# Antibody Fv mutations against a DUF1484 family protein

The target is a DUF1484 family protein from Cupriavidus.

Target sequence: MTTIDEMTNECLQQVRAGIDGVLVLLDHESERSEGCFSALCLLGMVKAQLDGLLAERERMLQRLVGVTGQSSSHHSAGNLA

Starting Fv, with heavy chain (HC) and light chain (LC) each numbered sequentially: VH: QVQLQESGPGLVKPSETLSLTCTVSGFGFDTILIHWVRQAPGKGLEWLGVIDDDGNPDYNTPFTSRLTISVDTSKNQFSLKLSSVTAADTAVYYCARQEGTALAHWGQGTLVTVSS VL: EIVLTQSPDFQSVTPKEKVTITCRASQSVIFILHWYQQKPDQSPKLLIKHATDLMSGIPSRFSGSGSGTDFTLTINSLEAEDAATYYCQQLRSKPYTFGQGTKLEIK

Folding the sequences together gives this model.
């Protein structure tokens, strides 16, 4: 696996964490705010799409690590999985 | 720690008014949204309505003509009055506090029986 | 009004088995759907918020999935203490509504 794949994963995890943080804040503010409730619903839908993409990306990376790990003994699959 | 306690008479005669109080304690600086939910014996949960600490209620549609939900903020008490009761109003009545968008805290419930 | 329909109404299950309960909404609730557990003579207890978010103190054998109109509560190795009635609830739109409940019993 490449350094670009590692940087991408770190970025995607940071995006997920940011969205989770905003969802917590919006959930709390939804007690008094229809606007915050609407934003909560929209961002929650975006988060569901992100979670789906991250799960698919992880599955594909595991397949690639498995293939390259069988093909080359010097490939560091552990550093990328 | 949020705590809720329902209180009121356990027996109410048909055609009269059912009156319950929910005393809330342990809340901090957060807005208080109190829901009323009932459960007839052996049946499922039925949402009755909600009120905020400013006294703005919303009611479930079948109850709009009979149900009054109110608050006395000086006593941290939320009240439910259901007029013109029948045997169909026999149920355990719960109050619950909304936290975010879910009902996270519930009272223990109080059984109200409508019987002559 | 959004109607929530649970399936099954009742299930008798053997300990250690996987249990799946479904909740279908008549209109999208997006993800503002919650699961409650109610044991006999007790108040409902919030298990899962927002379809998937397990509440603090709830065992990890419980999980939730779904969005929009189709939701699932899963118990991945039932324990005797899980015998209870389970309800889904939506707070997307007033009037707020509950599913009719699913009662789980131990064989």
């Amino acid at each position: 696996m490449t350094t670009i794949d590692e940087m991408t994963n770190e970025c995607l995890q940071q995006v997920r964490a940011g969205i989770d943080g905003v969802l917590v804040l919006l959930d709390h503010e939804s007690e008094r705010s229809e606007g915050c409730f609407s934003a909560l619903c929209l961002l929650g839908m975006v988060k569901a799409q992100l979670d789906g993409l991250l799960a698919e990306r992880e599955r594909m990376l595991q397949r690639l690590v498995g293939v390259t790990g069988q093909s080359s003994s010097h490939h560091s699959a552990g550093n990328l999985a | 720690q949020v705590q809720l306690q329902e209180s009121g008479p356990g027996l109410v005669k048909p055609s009269e008014t059912l009156s319950l109080t929910c005393t809330v304690s342990g809340f901090g600086f957060d807005t208080i949204l109190i829901h009323w939910v009932r459960q007839a014996p052996g049946k499922g949960l039925e949402w009755l309505g909600v009120i905020d600490d400013d006294g703005n209620p919303d009611y479930n549609t079948p109850f709009t003509s009979r149900l009054t939900i109110s608050v006395d903020t000086s006593k941290n008490q939320f009240s439910l009055k259901l007029s013109s009761v029948t045997a169909a109003d026999t149920a355990v009545y719960y109050c619950a506090r909304q936290e975010g968008t879910a009902l996270a805290h519930w009272g223990q419930g109080t059984l109200v029986t409508v019987s002559s | 009004e959004i109607v929530l329909t649970q399936s099954p109404d009742f299930q008798s299950v053997t300990p250690k088995e996987k249990v799946t309960i479904t909740c279908r909404a008549s209109q999208s609730v997006i993800f503002i759907l919650h699961w409650y557990q109610q044991k006999p003579d007790q108040s409902p207890k919030l298990l899962i918020k927002h379809a998937t978010d397990l509440m603090s103190g709830i065992p990890s054998r419980f999980s939730g999935s779904g969005s929009g109109t189709d939701f699932t509560l899963t118990i991945n190795s039932l324990e005797a203490e899980d015998a209870a009635t389970y309800y889904c609830q939506q707070l997307r739109s007033k009037p707020y509504t509950f599913g009719q409940g699913t009662k789980l019993e131990i064989k």

Nothing here is measured: every structure and every effect on binding is a computed prediction.

## Round 1: What does HC T101L do?

Predicted binding is greatly reduced. In CDR-H3, HC Thr101 hydrogen-bonds to target Asp27 through both backbone and side chain, and rests against target Phe37. The leucine variant cannot be placed reliably, perhaps because it adds bulk and lacks the hydroxyl.

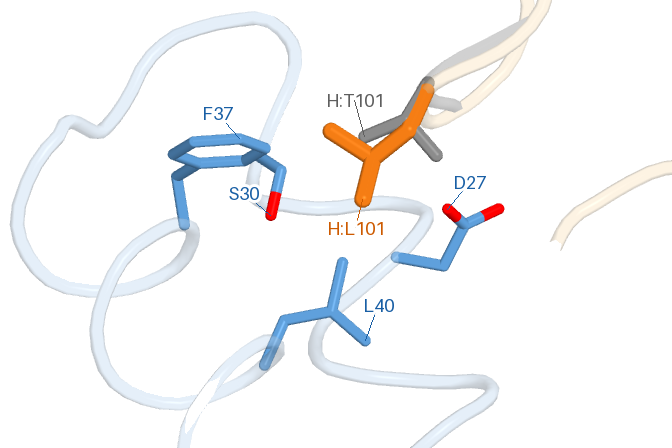
HC T101L overlaid on the earlier pose near target Asp27 and Phe37, with the old side chain gray, the new one orange and target residues blue. Dashes in these pictures mark polar contacts in a single prediction; the discussion ignores those that don't recur across predictions.

## Round 2: How does LC R92Y fare?

It is predicted to be beneficial and enters the working design. In CDR-L3, arginine contacts target Cys41, whereas tyrosine also reaches Phe37. An aromatic ring probably suits this nonpolar patch better than a flexible, charged side chain.

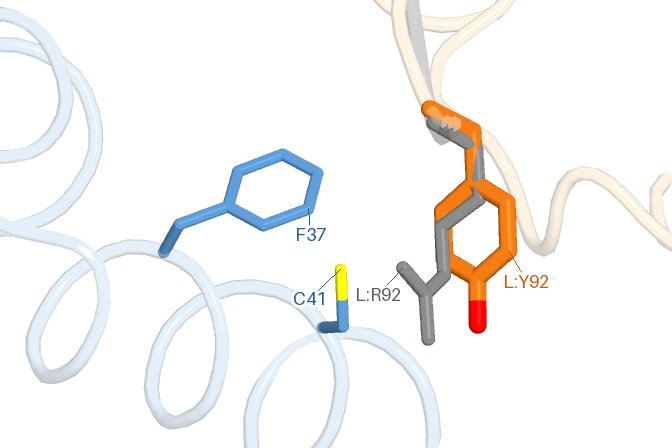
LC R92Y beside target Phe37 and Cys41.

## Round 3: What happens with HC L33F/LC F31W?

The pair scores far below the working design. HC Leu33 in CDR-H1 lies against target Glu31, and LC Phe31 in CDR-L1 covers target Leu40, Cys41 and Gly44. With both enlarged, no dependable complex emerges. Crowding at either site is possible.

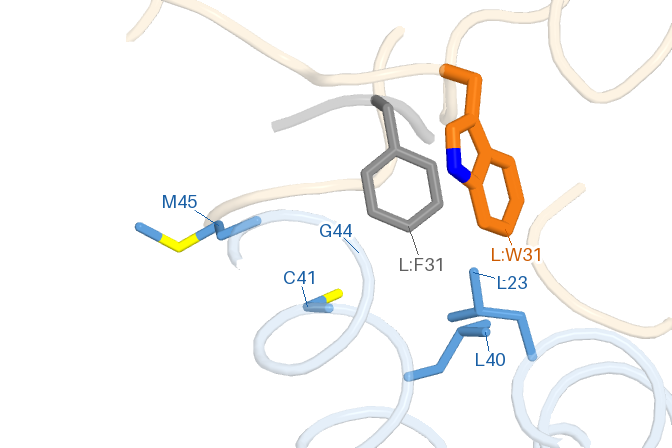
LC F31W near target Leu40, Cys41 and Gly44.

## Round 4: What is the effect of LC F31S?

It is expected to hurt badly, and the modelled binding arrangement becomes uncertain. Small, polar serine probably cannot replace the nonpolar surface that phenylalanine lays over target Leu40, Cys41 and Gly44.

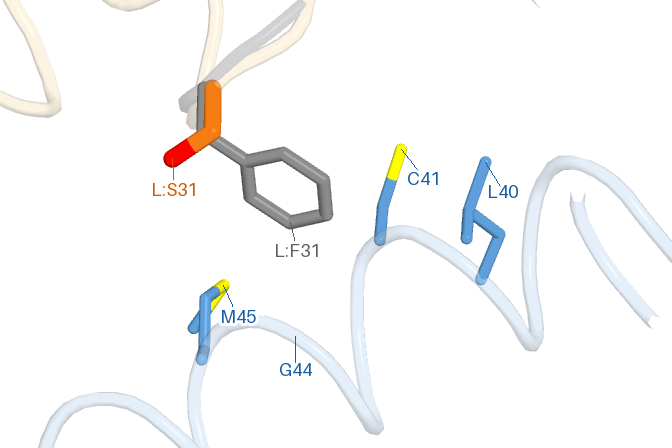
LC F31S overlaid on the earlier pose, with target Leu40, Cys41 and Gly44.

## Round 5: How does LC H50Y/Y92T compare?

Predicted binding is sharply reduced, with no reliable placement. The mutations replace LC His50 in CDR-L2, which hydrogen-bonds to target Asp27, and the LC Tyr92 ring over target Phe37 and Cys41. Either loss could be responsible.

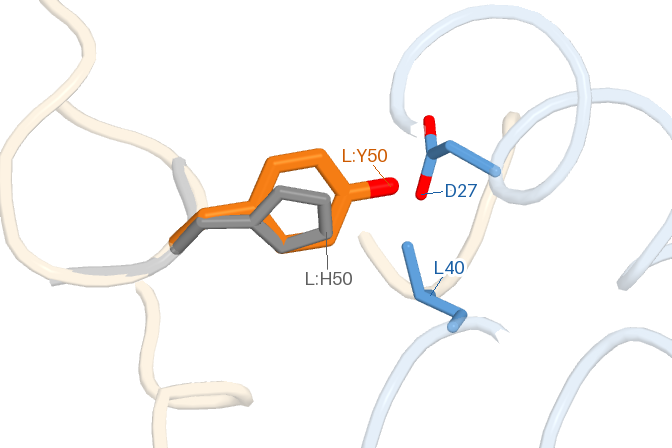
LC H50Y superimposed on the earlier pose beside target Asp27 and Leu40.

## Round 6: What comes of HC G100N/LC H50K?

The combination is predicted to be strongly deleterious. HC Gly100 in CDR-H3 hydrogen-bonds through its backbone to target Glu31, while LC His50 engages target Asp27. Lysine could in principle pair with that acid, but the variant's structure is too uncertain to show what either new residue does.

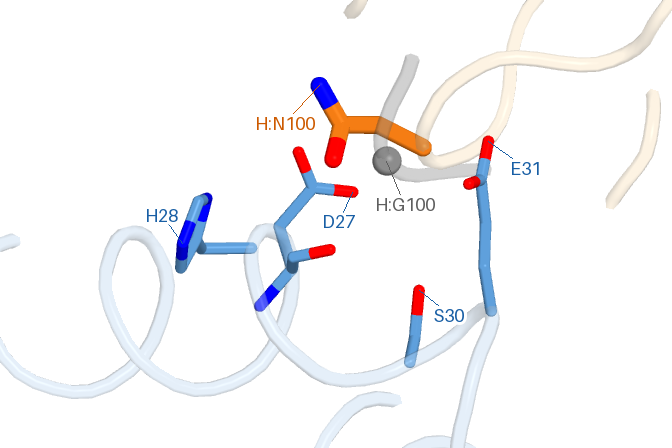
HC G100N near target Asp27, His28 and Glu31.

## Round 7: Where does LC F31Y rank?

It scores far below the working design and yields no trustworthy complex. Tyrosine adds only a hydroxyl to the ring facing target Leu40, Cys41 and Gly44, which suggests little tolerance there for extra length or polarity.

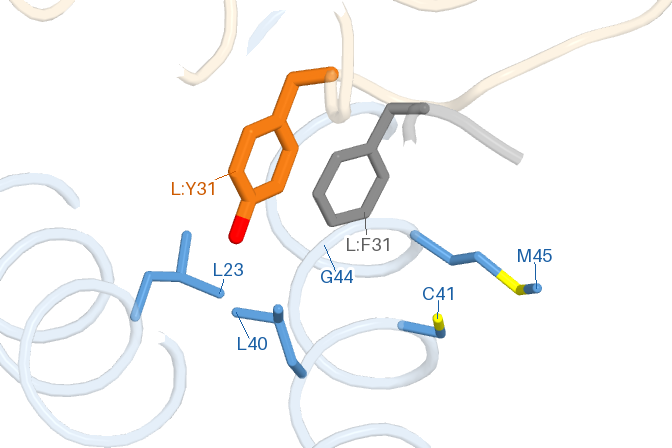
LC F31Y with target Leu23, Leu40, Cys41 and Gly44.

## Round 8: What does LC Y92F change?

Predicted binding is reduced, so LC Tyr92 stays. Both rings contact target Phe37 and Cys41. The hydroxyl appears to contribute, though the contacts do not show how.

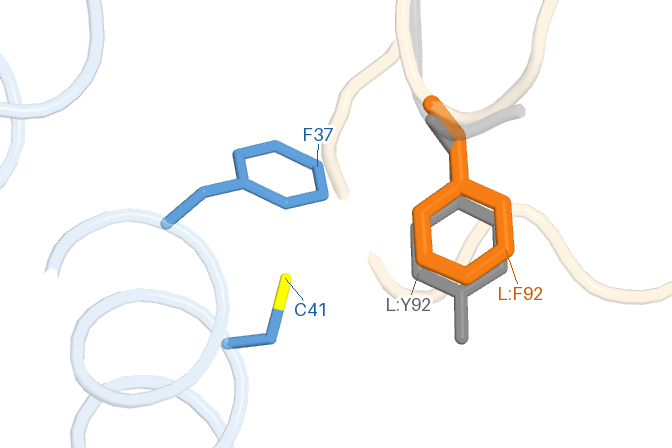
LC Y92F beside target Phe37 and Cys41.

## Round 9: How does HC L33Y/E99F fare?

The pair is expected to hurt considerably. HC Tyr33 keeps leucine's contact with target Glu31 and adds a hydrogen bond to its backbone. In CDR-H3, HC Glu99 only grazes target Asp27 and Glu31, while phenylalanine there meets target His28. These added contacts do not explain the drop, and neither mutation can be singled out.

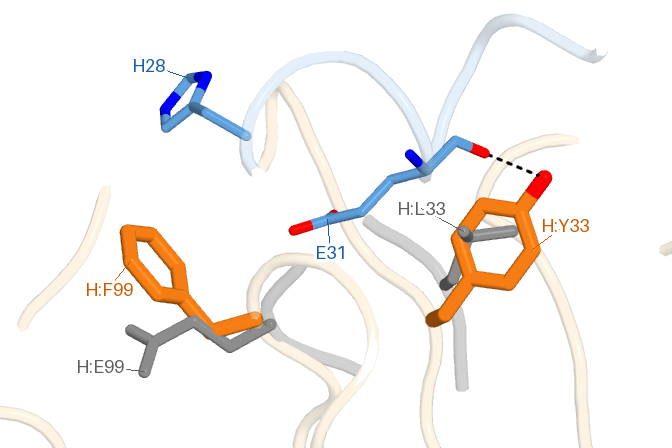
HC L33Y/E99F with target His28 and Glu31.

## Round 10: What follows from LC I32Y/Y92I?

Predicted binding is heavily reduced, and the Fv has no clear position on the target. LC Ile32 in CDR-L1 and LC Tyr92 both contact target Phe37 and Cys41. The swap preserves composition, so the fit seems to depend on where each shape sits.

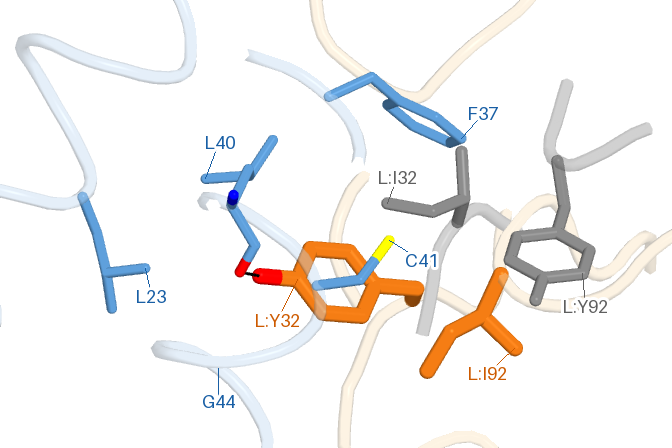
LC I32Y/Y92I near target Phe37, Leu40 and Cys41.

## Round 11: What happens with LC F31I/H50R?

Predicted binding is improved, and both mutations join the working design. LC Arg50 replaces histidine's hydrogen bond to target Asp27 with a salt bridge and also reaches Leu40. LC Ile31 keeps target Gly44 but exchanges Leu40 and Cys41 for Leu23, while LC Ile32 picks up target Leu40. Arginine's charge and length plausibly suit an acid beside a nonpolar patch, but this round cannot divide the credit.

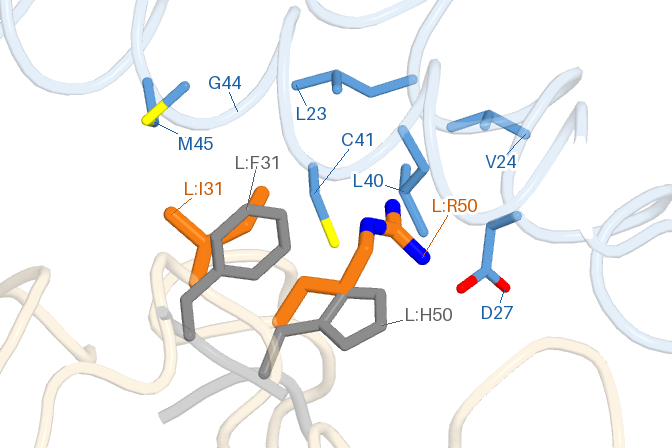
LC F31I/H50R with target Leu23, Asp27, Leu40 and Gly44.

## Round 12: How does HC E99K/LC R50H compare?

It scores below the working design. HC Lys99, like glutamate, only skims target Asp27 and Glu31. LC His50 returns to a hydrogen bond with target Asp27, giving up the salt bridge and the Leu40 contact. That loss is the likelier cause, although the HC charge reversal may contribute.

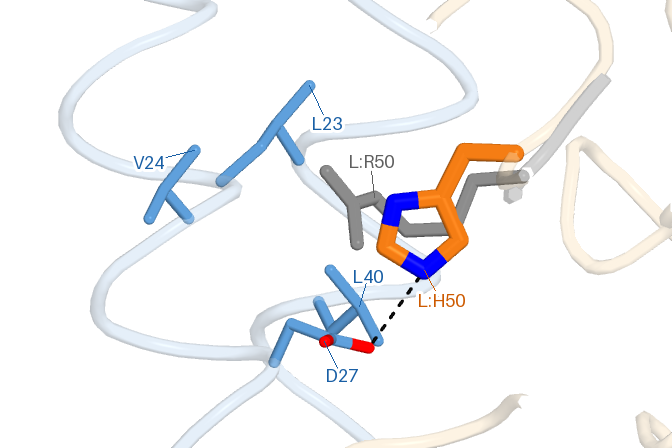
LC R50H beside target Asp27 and Leu40.

## Round 13: What is the effect of LC I30F?

It is expected to help and is carried forward. At this CDR-L1 position, isoleucine contacts target Cys41, Gly44 and Met45, and phenylalanine retains Cys41 and Met45. Framework residue LC Ser67 now meets target Met45, while LC Ile31 loses target Leu23. The ring may fit the sulfur-containing side chains better, though the contacts alone do not settle this.

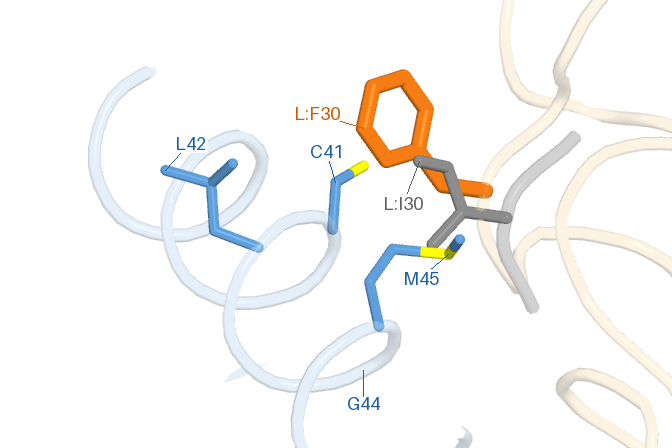
LC I30F near target Cys41, Gly44 and Met45.

## Round 14: What does HC T31S do?

Predicted binding is essentially unchanged, and threonine stays. In the working design, this CDR-H1 residue only brushes target Glu31 and Arg32. Serine sits more fully against Arg32 without evident benefit, suggesting a peripheral contact.

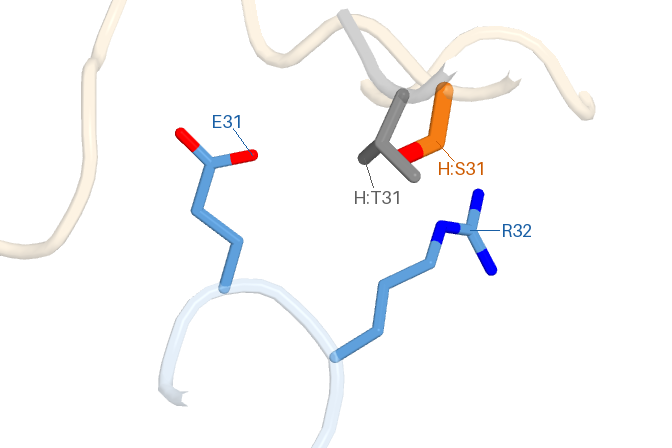
HC T31S beside target Glu31 and Arg32.

## Round 15: Where does LC I31F rank?

It scores below the working design. Both residues contact target Gly44, so the contacts offer no explanation. The single mutation does show that isoleucine is favored here, at least alongside LC Phe30 and Arg50.

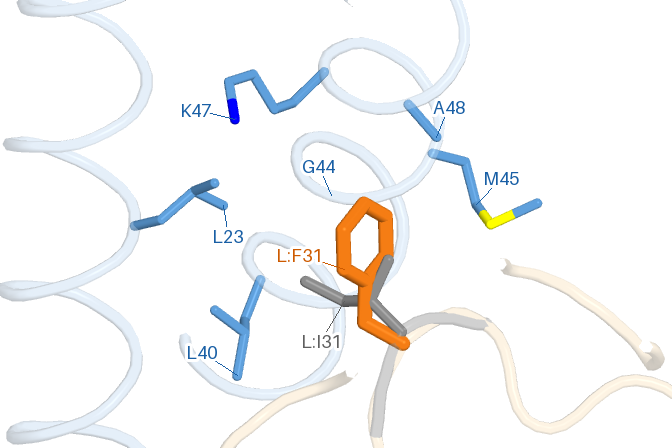
LC I31F near target Leu23, Leu40 and Gly44.

## Round 16: What comes of HC G100H/LC F30E?

Together they are predicted to be strongly deleterious. HC His100 keeps the backbone bond to target Glu31 and adds contact with Asp27 and His28, but HC Thr101 loses its backbone bond to target Asp27. LC Glu30 still meets target Cys41 and Met45, now placing a charge against nonpolar side chains. Either change could be costly.

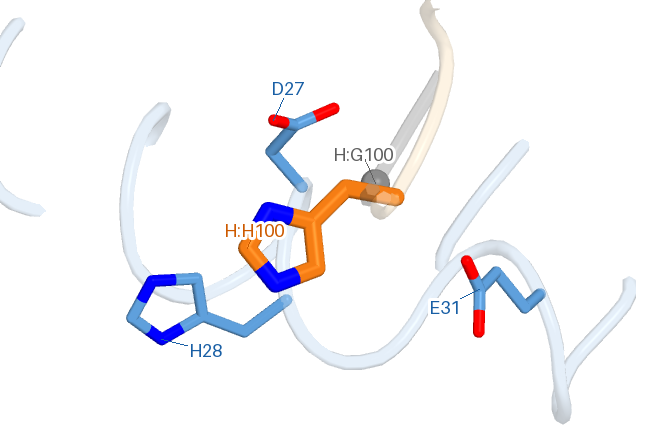
HC G100H with target Asp27, His28 and Glu31.

## Round 17: How does HC T101F fare?

Predicted binding is greatly reduced. Phenylalanine keeps the backbone bond to target Asp27 and the Phe37 contact, and extends to Ser30, Glu31 and Leu40. Target Arg32 also gains contact with HC Thr31 and salt bridges to HC Asp53 and Asp54. Yet, as with leucine, the hydroxyl that bonds to Asp27 is gone. Its loss, or the added bulk, apparently outweighs the gains.

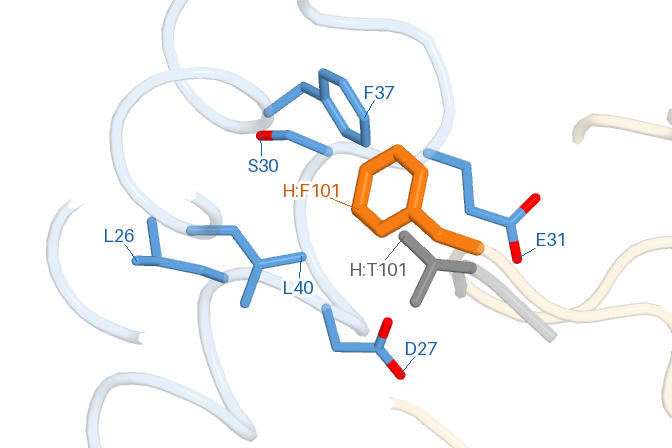
HC T101F among target Asp27, Ser30, Glu31, Phe37 and Leu40.

## Round 18: What does HC G100R change?

It is expected to hurt severely. Arginine keeps the backbone bond to target Glu31, lies against Asp27 and His28, and hydrogen-bonds to His28. However, HC Leu33 loses target Glu31, and HC Thr101 loses its backbone bond to target Asp27, as in round 16. A side chain at HC position 100 probably displaces the loop.

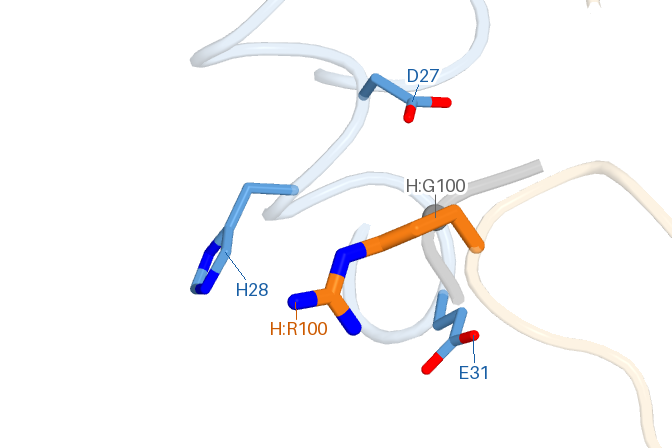
HC G100R with target Asp27, His28 and Glu31.

## Which design ranks highest?

The working design from round 13, carrying LC I30F/F31I/H50R/R92Y with the HC unchanged, ranks highest. It scores far above the start, and its interface is predicted with confidence.

Final sequence: VH: QVQLQESGPGLVKPSETLSLTCTVSGFGFDTILIHWVRQAPGKGLEWLGVIDDDGNPDYNTPFTSRLTISVDTSKNQFSLKLSSVTAADTAVYYCARQEGTALAHWGQGTLVTVSS VL: EIVLTQSPDFQSVTPKEKVTITCRASQSVFIILHWYQQKPDQSPKLLIKRATDLMSGIPSRFSGSGSGTDFTLTINSLEAEDAATYYCQQLYSKPYTFGQGTKLEIK

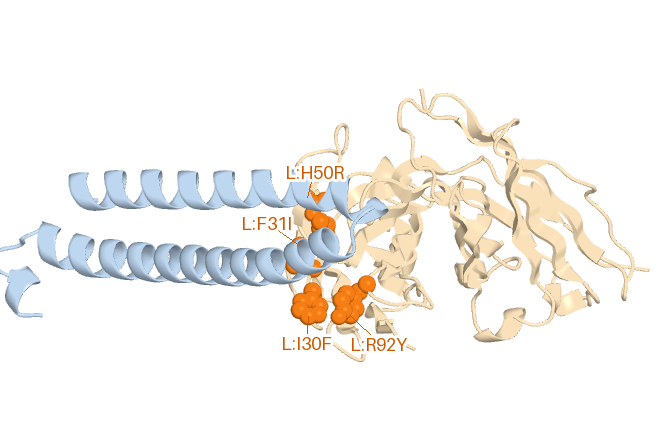
The final complex, with the target pale blue, the binder pale orange and side chains that differ from the start as orange spheres.

## What does this target want from a binder?

The predictions favor polar partners for the acidic part of its helical surface. Target Asp27 takes hydrogen bonds from HC Thr101 and salt bridges from LC Arg50 and framework LC Lys49. Target Glu31 meets the HC Gly100 backbone and HC Leu33. The models prefer no side chain at HC 100 and a small, hydroxyl-bearing one at HC 101.

Across target Phe37, Leu40, Cys41, Gly44 and Met45, they favor hydrophobic side chains of particular shapes: aromatic LC Phe30 and Tyr92, and branched, aliphatic LC Ile31 and Ile32.

They argue against bulk at HC 100 or 101, serine or aromatic rings at LC 31, and removal of the LC Tyr92 hydroxyl. Rings at HC 33 and a charge at LC 30 are also suspect, though seen only in paired mutations. Extra contacts are not expected to help when they cost the hydrogen bonds between HC Thr101 and target Asp27.